Mutating a minibinder against a YacL family protein

The target is a YacL family protein from Bacterioplanoides, possibly a single domain of it: MEYQFYQGARGPVAELSMEQAAIGRWLSDEIGADTDRVNGLLHNIAEIRDGIFLELDVDGKEFRLTLNKDEVEIKANSLVNNLDADSAEQMDAEGLSFYDSEEVAGCGLDDFEALLIAWLEYCS

The starting binder is: NSLDIRPRYDRDGKLKEIDIDYEPGSPAQRARWLAILERILERYRAQGDTLSPEDLATLERVRDELRQ

The two are predicted to dock like this:
């Protein structure tokens, strides 16, 4: 996972590769420099690794974060809130999940933890 | 048996919802699971947070079943 941090007009910005743009947007726009939130997420990661939680979700302004012991997914609320069974069934029937990397992104749990630690250090 | 706990947090990091999938079985895990549920209940009561009375009652029901 490759990323760069810089100061933008509205605060710190995390810029990730094109494939993981949703993670960068979520970290920049929804977490920002809130180090208490970052530490809370690091604690949640520890709880998943310890087997206390199987999986967890975090609501956001534009995105929903899902974590389990293997992977992390960040997904736009428009895709999550689109619970129309016909729409979901149509996508599955085509055998194709076609998502924009600005709307859905994922990574391994270890990579996500490393990103959060780096962000915490940058914002502290 | 299994105890699967899936919390959902709001954008401020407070617990909004908790889904528990509990299937009783081997007593060997009961003490560990009871300790986990007691810790979860203690934390959320101390926070005075947004968890619904229904979800809290579900946590307490499963804890009480494990105490048997």

All structures and effects described here come from comparing a model's predictions, and none is measured.

1. What does p.Arg6His/p.Gly13Asp do to the starting binder? Arg6, on its first strand, rests against target Glu55, while Gly13, in a loop, grazes target Arg37. The variant is much less likely to bind, by the model, and the starting design remains the incumbent. With no reliable placement on the target, there are no new contacts to read. Histidine may lack arginine's reach, or the loop may need glycine's flexibility.

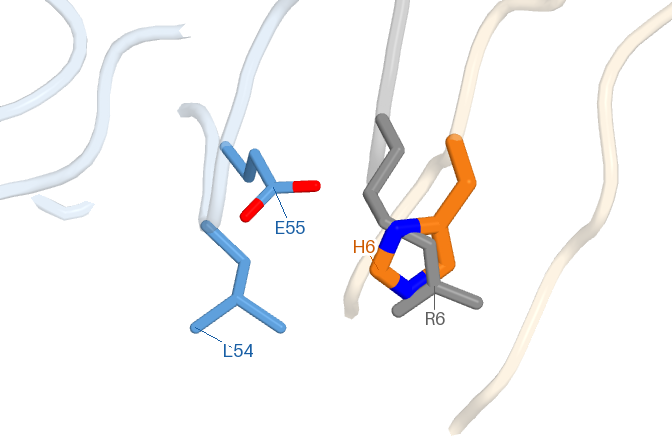
Binder p.Arg6His, overlaid on the incumbent's pose near target Leu54 and Glu55, with the old side chain gray, the new one orange and target residues blue. Throughout, dashed lines are the polar contacts of just the one model drawn; the discussion ignores those that don't recur across predictions.

2. How does p.Asp4Glu fare, where the binder's first strand lies against target Leu54? The model rates binding as far less likely, and Asp4 stays. The complex can no longer be predicted with confidence. Glutamate keeps the charge and adds only a methylene group, so the known contact does not explain an effect this large.

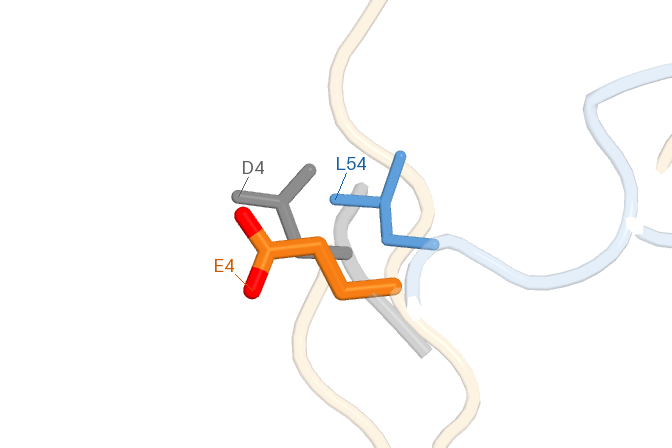
Binder p.Asp4Glu beside target Leu54.

3. What follows from p.Asp10Arg/p.Asp12Trp in the binder's loop? Asp10 only brushes target Val58 and Asp59, and Asp12 has similarly faint contact with target Arg37. Predicted binding becomes much less likely, so the pair is dropped. The model finds no trustworthy arrangement. Aspartates often stabilize turns, and these may shape the loop, though neither mutation can be blamed individually.

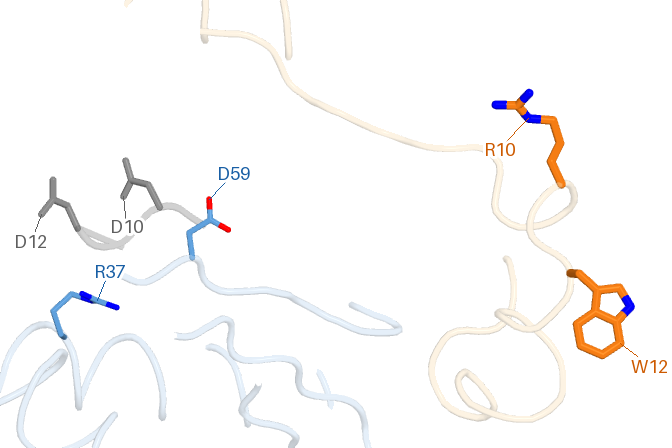
Binder p.Asp10Arg/p.Asp12Trp, overlaid on the incumbent's pose, with target Arg37 and Asp59.

4. What about p.Pro7Met/p.Asp12Tyr? Binder Pro7 nestles against target Phe53 and Leu56 and shares a backbone hydrogen bond with target Asp57, while binder Asp12 skims target Arg37. By the model, this variant is far less likely to bind, and the incumbent stands. Its position on the target is uncertain. A flexible methionine may fit less well than the compact proline ring, but the aromatic residue in the loop could also be responsible.

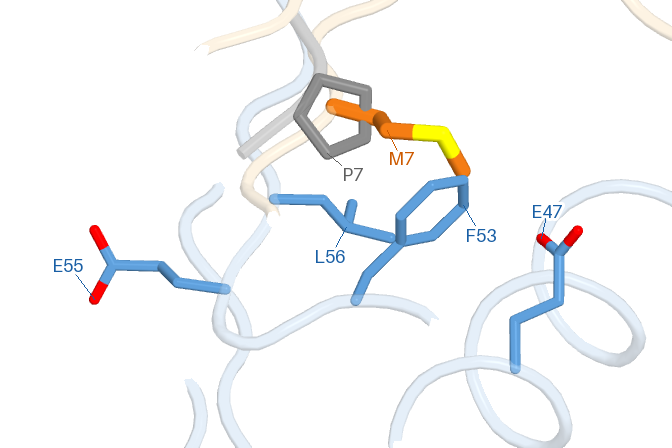
Binder p.Pro7Met, overlaid on the incumbent's pose among target Glu47, Phe53, Glu55 and Leu56.

5. What is the effect of p.Ile5Phe/p.Pro7Ser? Binder Ile5 leans on target Phe53 and pairs its backbone with target Leu54, while binder Pro7 covers target Phe53 and Leu56. The modelled chance of binding falls steeply, and neither mutation is kept. No dependable complex emerges. Both changes face the same hydrophobic patch, where phenylalanine may be too bulky and serine too small and polar.

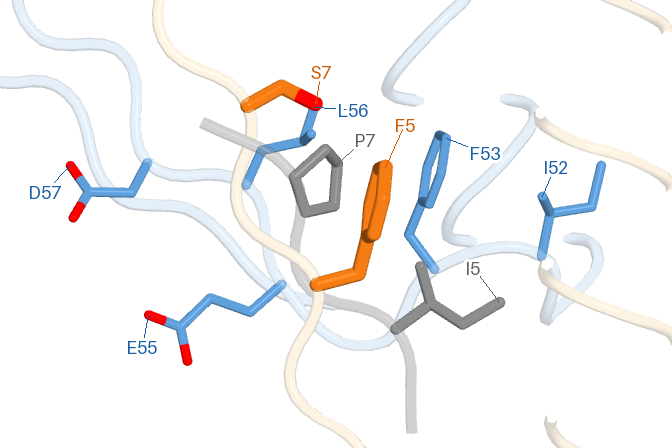
Binder p.Ile5Phe/p.Pro7Ser with target Ile52, Phe53, Glu55, Leu56 and Asp57.

6. Does p.Leu37Ile matter, given that Leu37, in the binder's first helix, has no lasting contact with the target? The model finds the variant more likely to bind, and it becomes the incumbent. Ile37 also stays off the target, so direct contacts do not account for the gain. It may adjust the packing of a helix that presents binder Ile36 to target Ile52 and binder Ile40 to target Phe53.

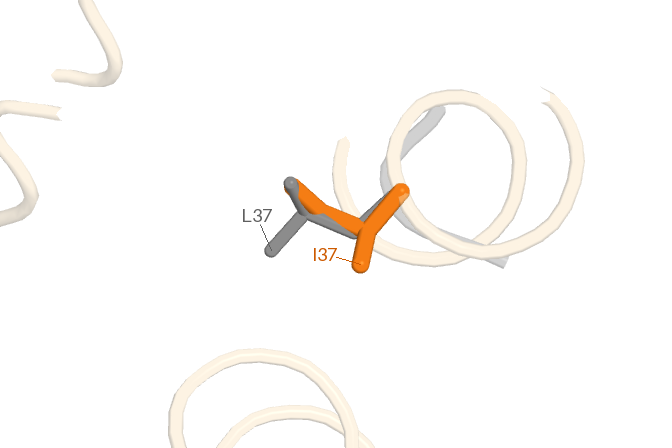
Binder p.Leu37Ile, with no target residue near enough to draw.

7. What does p.Leu15Ile do at a binder loop position with no steady hold on the target? Compared with the new incumbent, the variant is much less likely to bind, by the model, and Leu15 is retained. The model cannot place the binder reliably. Contacts offer no explanation, although branching next to the backbone might disturb the loop in this particular sequence.

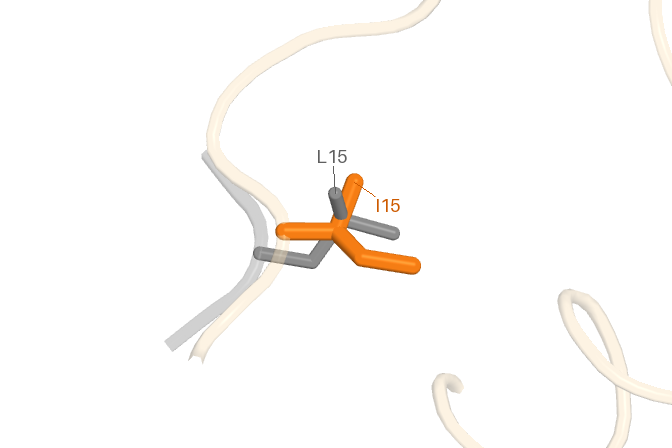
Binder p.Leu15Ile, overlaid on the incumbent's pose, with no target residue in drawing range.

8. What happens when p.Arg11Glu reverses a charge in the binder's loop? Arg11 hydrogen-bonds through its backbone to target Arg37 and lies against target Gly60 and Lys61. The predicted likelihood of binding is essentially unchanged, so the incumbent stays. Glu11 keeps all those contacts. Charge seems to matter little here, probably because the hydrogen bond uses the main chain.

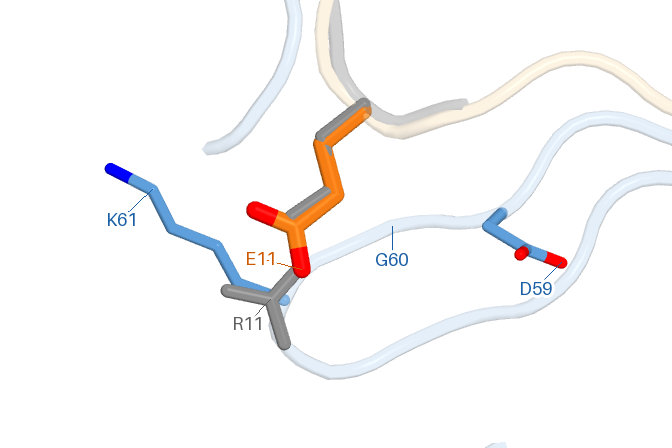
Binder p.Arg11Glu near target Asp59, Gly60 and Lys61.

9. How does p.Ile5Phe behave alone, replacing the binder residue that touches target Phe53 and pairs with target Leu54? The model judges it far less likely to bind, and it is set aside. Again the complex is uncertain. This mutation is therefore enough to cause a large loss without the serine of variant 5, perhaps because its rigid ring crowds target Phe53 and disrupts the backbone pairing.

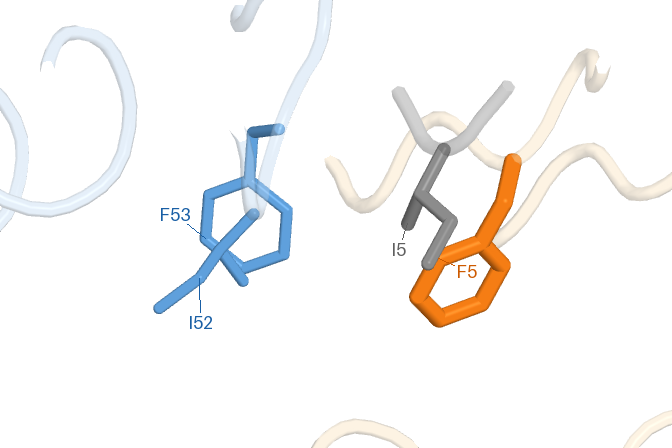
Binder p.Ile5Phe, overlaid on the incumbent's pose beside target Ile52 and Phe53.

10. What comes of p.Tyr9Leu on the binder's first strand? In the incumbent, Tyr9 touches target Asn44, Leu56 and Val58, hydrogen-bonds to Asn44, and pairs its backbone with target Asp57 and Asp59. The variant is about as likely to bind, by the model, and Tyr9 stays. Leu9 gives up target Asn44 but keeps the rest, while binder Arg39 gains contact with target Ile52. Hydrophobic cover and backbone pairing seem to matter more here than the hydroxyl group.

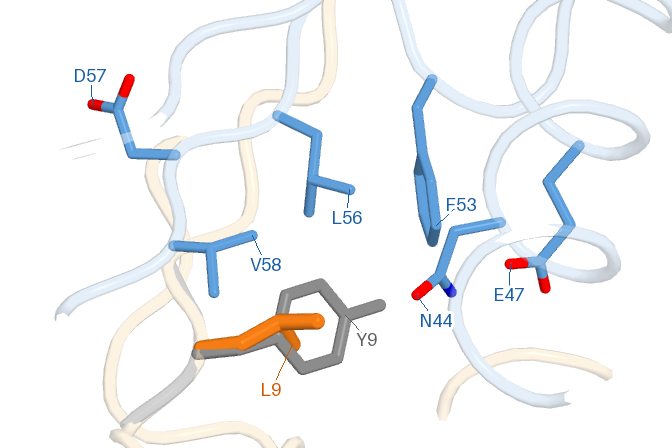
Binder p.Tyr9Leu with target Asn44, Glu47, Phe53, Leu56, Asp57 and Val58.

11. Where does p.Pro7Ala/p.Pro24Ala leave the binder? Pro7 sits on target Phe53 and Leu56, whereas Pro24 is in a loop without regular target contact. Binding is less likely in the model, and both prolines stay. Ala7 keeps target Phe53 and the backbone bond to target Asp57, and adds one to target Glu55, but it no longer reaches target Leu56. Ala24 remains off the target. Lost hydrophobic packing is a plausible cause, though the second mutation may contribute.

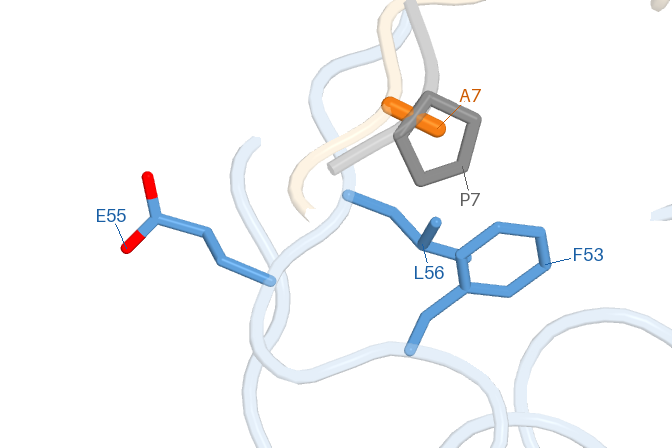
Binder p.Pro7Ala beside target Phe53, Glu55 and Leu56.

12. And p.Pro7Ala/p.Thr50Leu? This replaces the same binder proline over target Phe53 and Leu56, along with a loop threonine that has no persistent target contact. The model again makes binding less likely, leaving the incumbent in place. Ala7 trades contacts as before, Leu50 gains none, and binder Tyr9 stops packing against target Asn44. The shared alanine is the likelier cause, but neither pair isolates it.

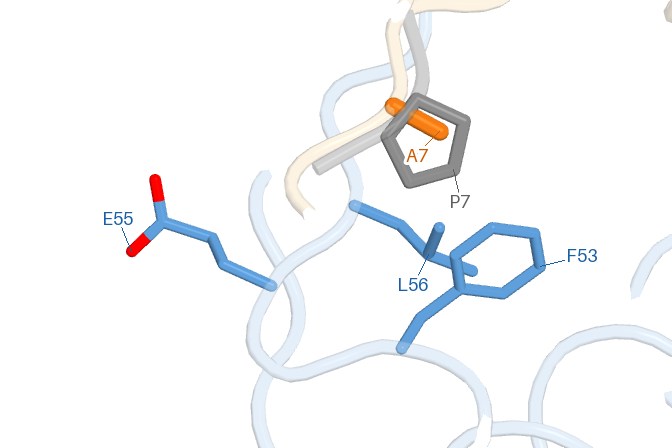
Binder p.Pro7Ala in this variant, with target Phe53, Glu55 and Leu56.

13. What does p.Gly13Val do on its own, where the binder's loop just reaches target Arg37? The variant is far less likely to bind, by the model, so glycine is retained. No convincing placement is found. Glycine can adopt backbone angles that are costly for other residues, and a need for those would fit both this result and the aspartate in variant 1.

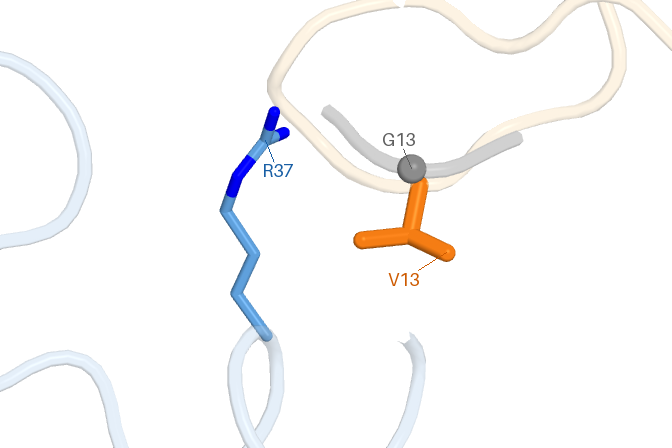
Binder p.Gly13Val near target Arg37.

14. How does p.Arg8Met change matters? Arg8, on the binder's first strand, lies against target Asp57 and forms a salt bridge with target Asp59, though it is also near the positive target Arg64. The modelled likelihood of binding drops sharply, and Arg8 stays. The binder's position becomes uncertain. Methionine is long but uncharged, which suggests that attraction to the two aspartates outweighs any repulsion from target Arg64.

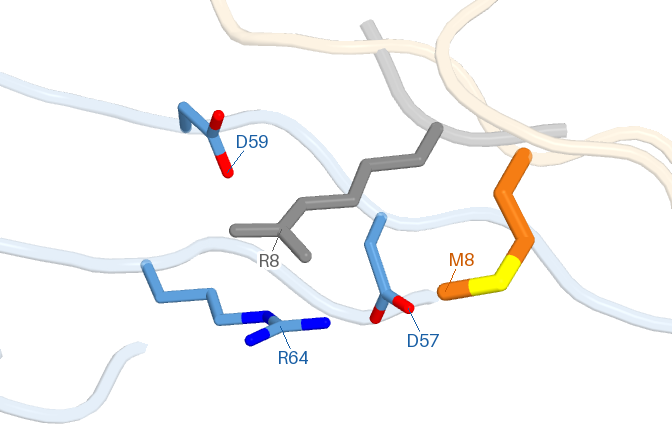
Binder p.Arg8Met, overlaid on the incumbent's pose, with target Asp57, Asp59 and Arg64.

15. What results from p.Arg8Phe/p.Arg11Glu? Binder Arg8 supplies the salt bridge to target Asp59, and binder Arg11 meets target Arg37, Gly60 and Lys61. The model considers the pair much less likely to bind, and it is discarded. No reliable complex is predicted. Since p.Arg11Glu alone made little difference, suspicion falls on Phe8, which, like methionine, cannot form the salt bridge.

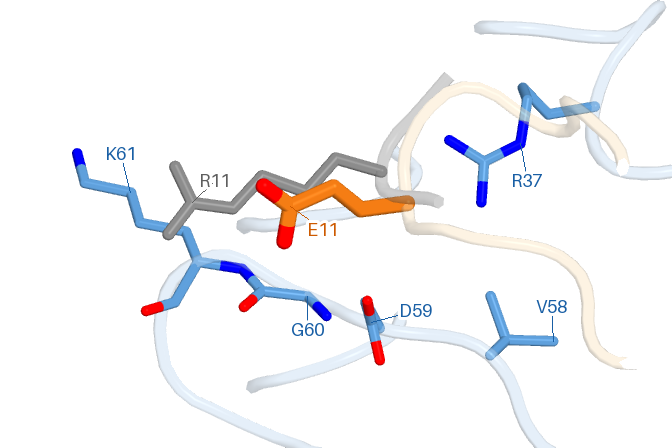
Binder p.Arg11Glu, overlaid on the incumbent's pose, with target Arg37, Val58, Asp59, Gly60 and Lys61.

16. What does p.Ile5Leu/p.Arg11Gln bring? Binder Ile5 contacts target Phe53 and Leu54, and binder Arg11 contacts target Arg37, Gly60 and Lys61. This variant is more likely to bind, by the model, and takes over as incumbent, with Ile37 carried along. Leu5 preserves isoleucine's contacts. Gln11 keeps target Arg37 and Gly60, leaves Lys61, and adds a hydrogen bond to the Gly60 backbone. Binder Arg6 now also touches target Leu54. A better seated strand or the added bond could explain the gain, so neither mutation gets sole credit.

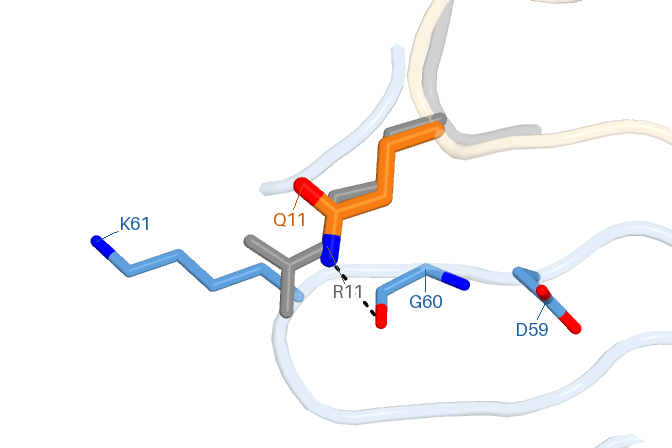
Binder p.Arg11Gln with target Asp59, Gly60 and Lys61.

17. What does p.Pro7Ala do by itself in this incumbent, where the binder's proline still covers target Phe53 and Leu56? Predicted binding is far less likely, and Pro7 is kept. Ala7 again gains a backbone bond to target Glu55 and loses target Leu56, while binder Tyr9 loses its hydrogen bond to target Asn44. The alanine alone is responsible this time. Proline's packing and rigidity are apparently worth more than an extra hydrogen bond.

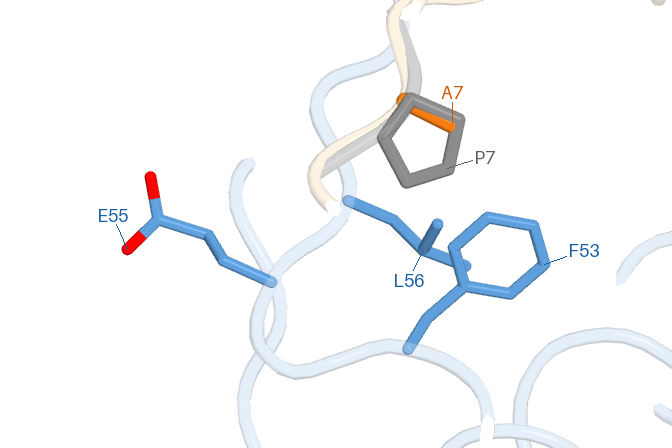
Binder p.Pro7Ala as a single mutation, with target Phe53, Glu55 and Leu56.

18. How does p.Leu15Ile fare now that the binder carries Leu5 and Gln11? Leu15 still has no steady target contact. The model rates the variant more likely to bind, and it becomes the incumbent. Ile15 stays off the target too, but binder Gln11 exchanges its hydrogen bond to target Gly60 for backbone pairing with target Asp59, and binder Tyr9 lets go of target Asn44. The loop may settle differently and extend the pairing. The contrast with variant 7 suggests that the effect depends on the surrounding sequence.

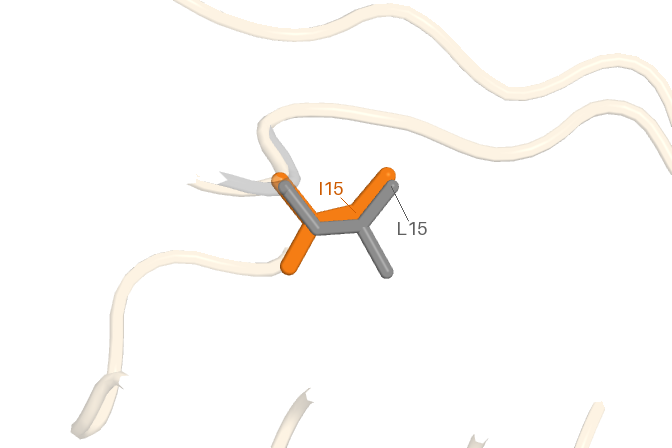
Binder p.Leu15Ile, with no target residue close enough to show.

The best design overall carries p.Ile5Leu/p.Arg11Gln/p.Leu15Ile/p.Leu37Ile. By the model, it is far more likely to bind than the starting design, and its interface is predicted with confidence.

Its sequence is: NSLDLRPRYDQDGKIKEIDIDYEPGSPAQRARWLAIIERILERYRAQGDTLSPEDLATLERVRDELRQ

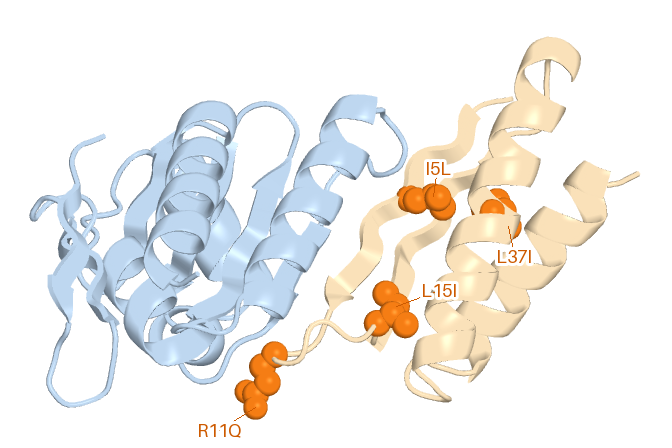
The final complex, with the target pale blue, the binder pale orange and the side chains that differ from the start as orange spheres.

The predictions favor a binder strand that pairs its backbone with target Leu54, Asp57 and Asp59 and lays hydrophobic side chains over target Phe53, Leu56 and Val58. On the binder, that means an aliphatic residue such as leucine at 5, proline at 7, and tyrosine or leucine at 9. They also favor binder Arg8, which joins binder Lys16 in forming salt bridges to target Asp59. Binder position 11 tolerates either charge and is glutamine in the best design.

The binder's first helix completes the modelled interface, with Ile36 and Ile40 on target Ile52 and Phe53, Arg32 bonded to the backbone of target Asp50, and Arg43 meeting target His43 and Glu47. These binder residues were not varied, so their importance is untested. Away from the target, the predictions favor binder Ile37, and Ile15 once Leu5 and Gln11 are present.

The model disfavors binder Glu4, Phe5, Ala7 and Val13, and a hydrophobic replacement for Arg8. Binder Arg6, Asp10 and Asp12 were changed only in pairs that fared poorly, so keeping them is the cautious choice.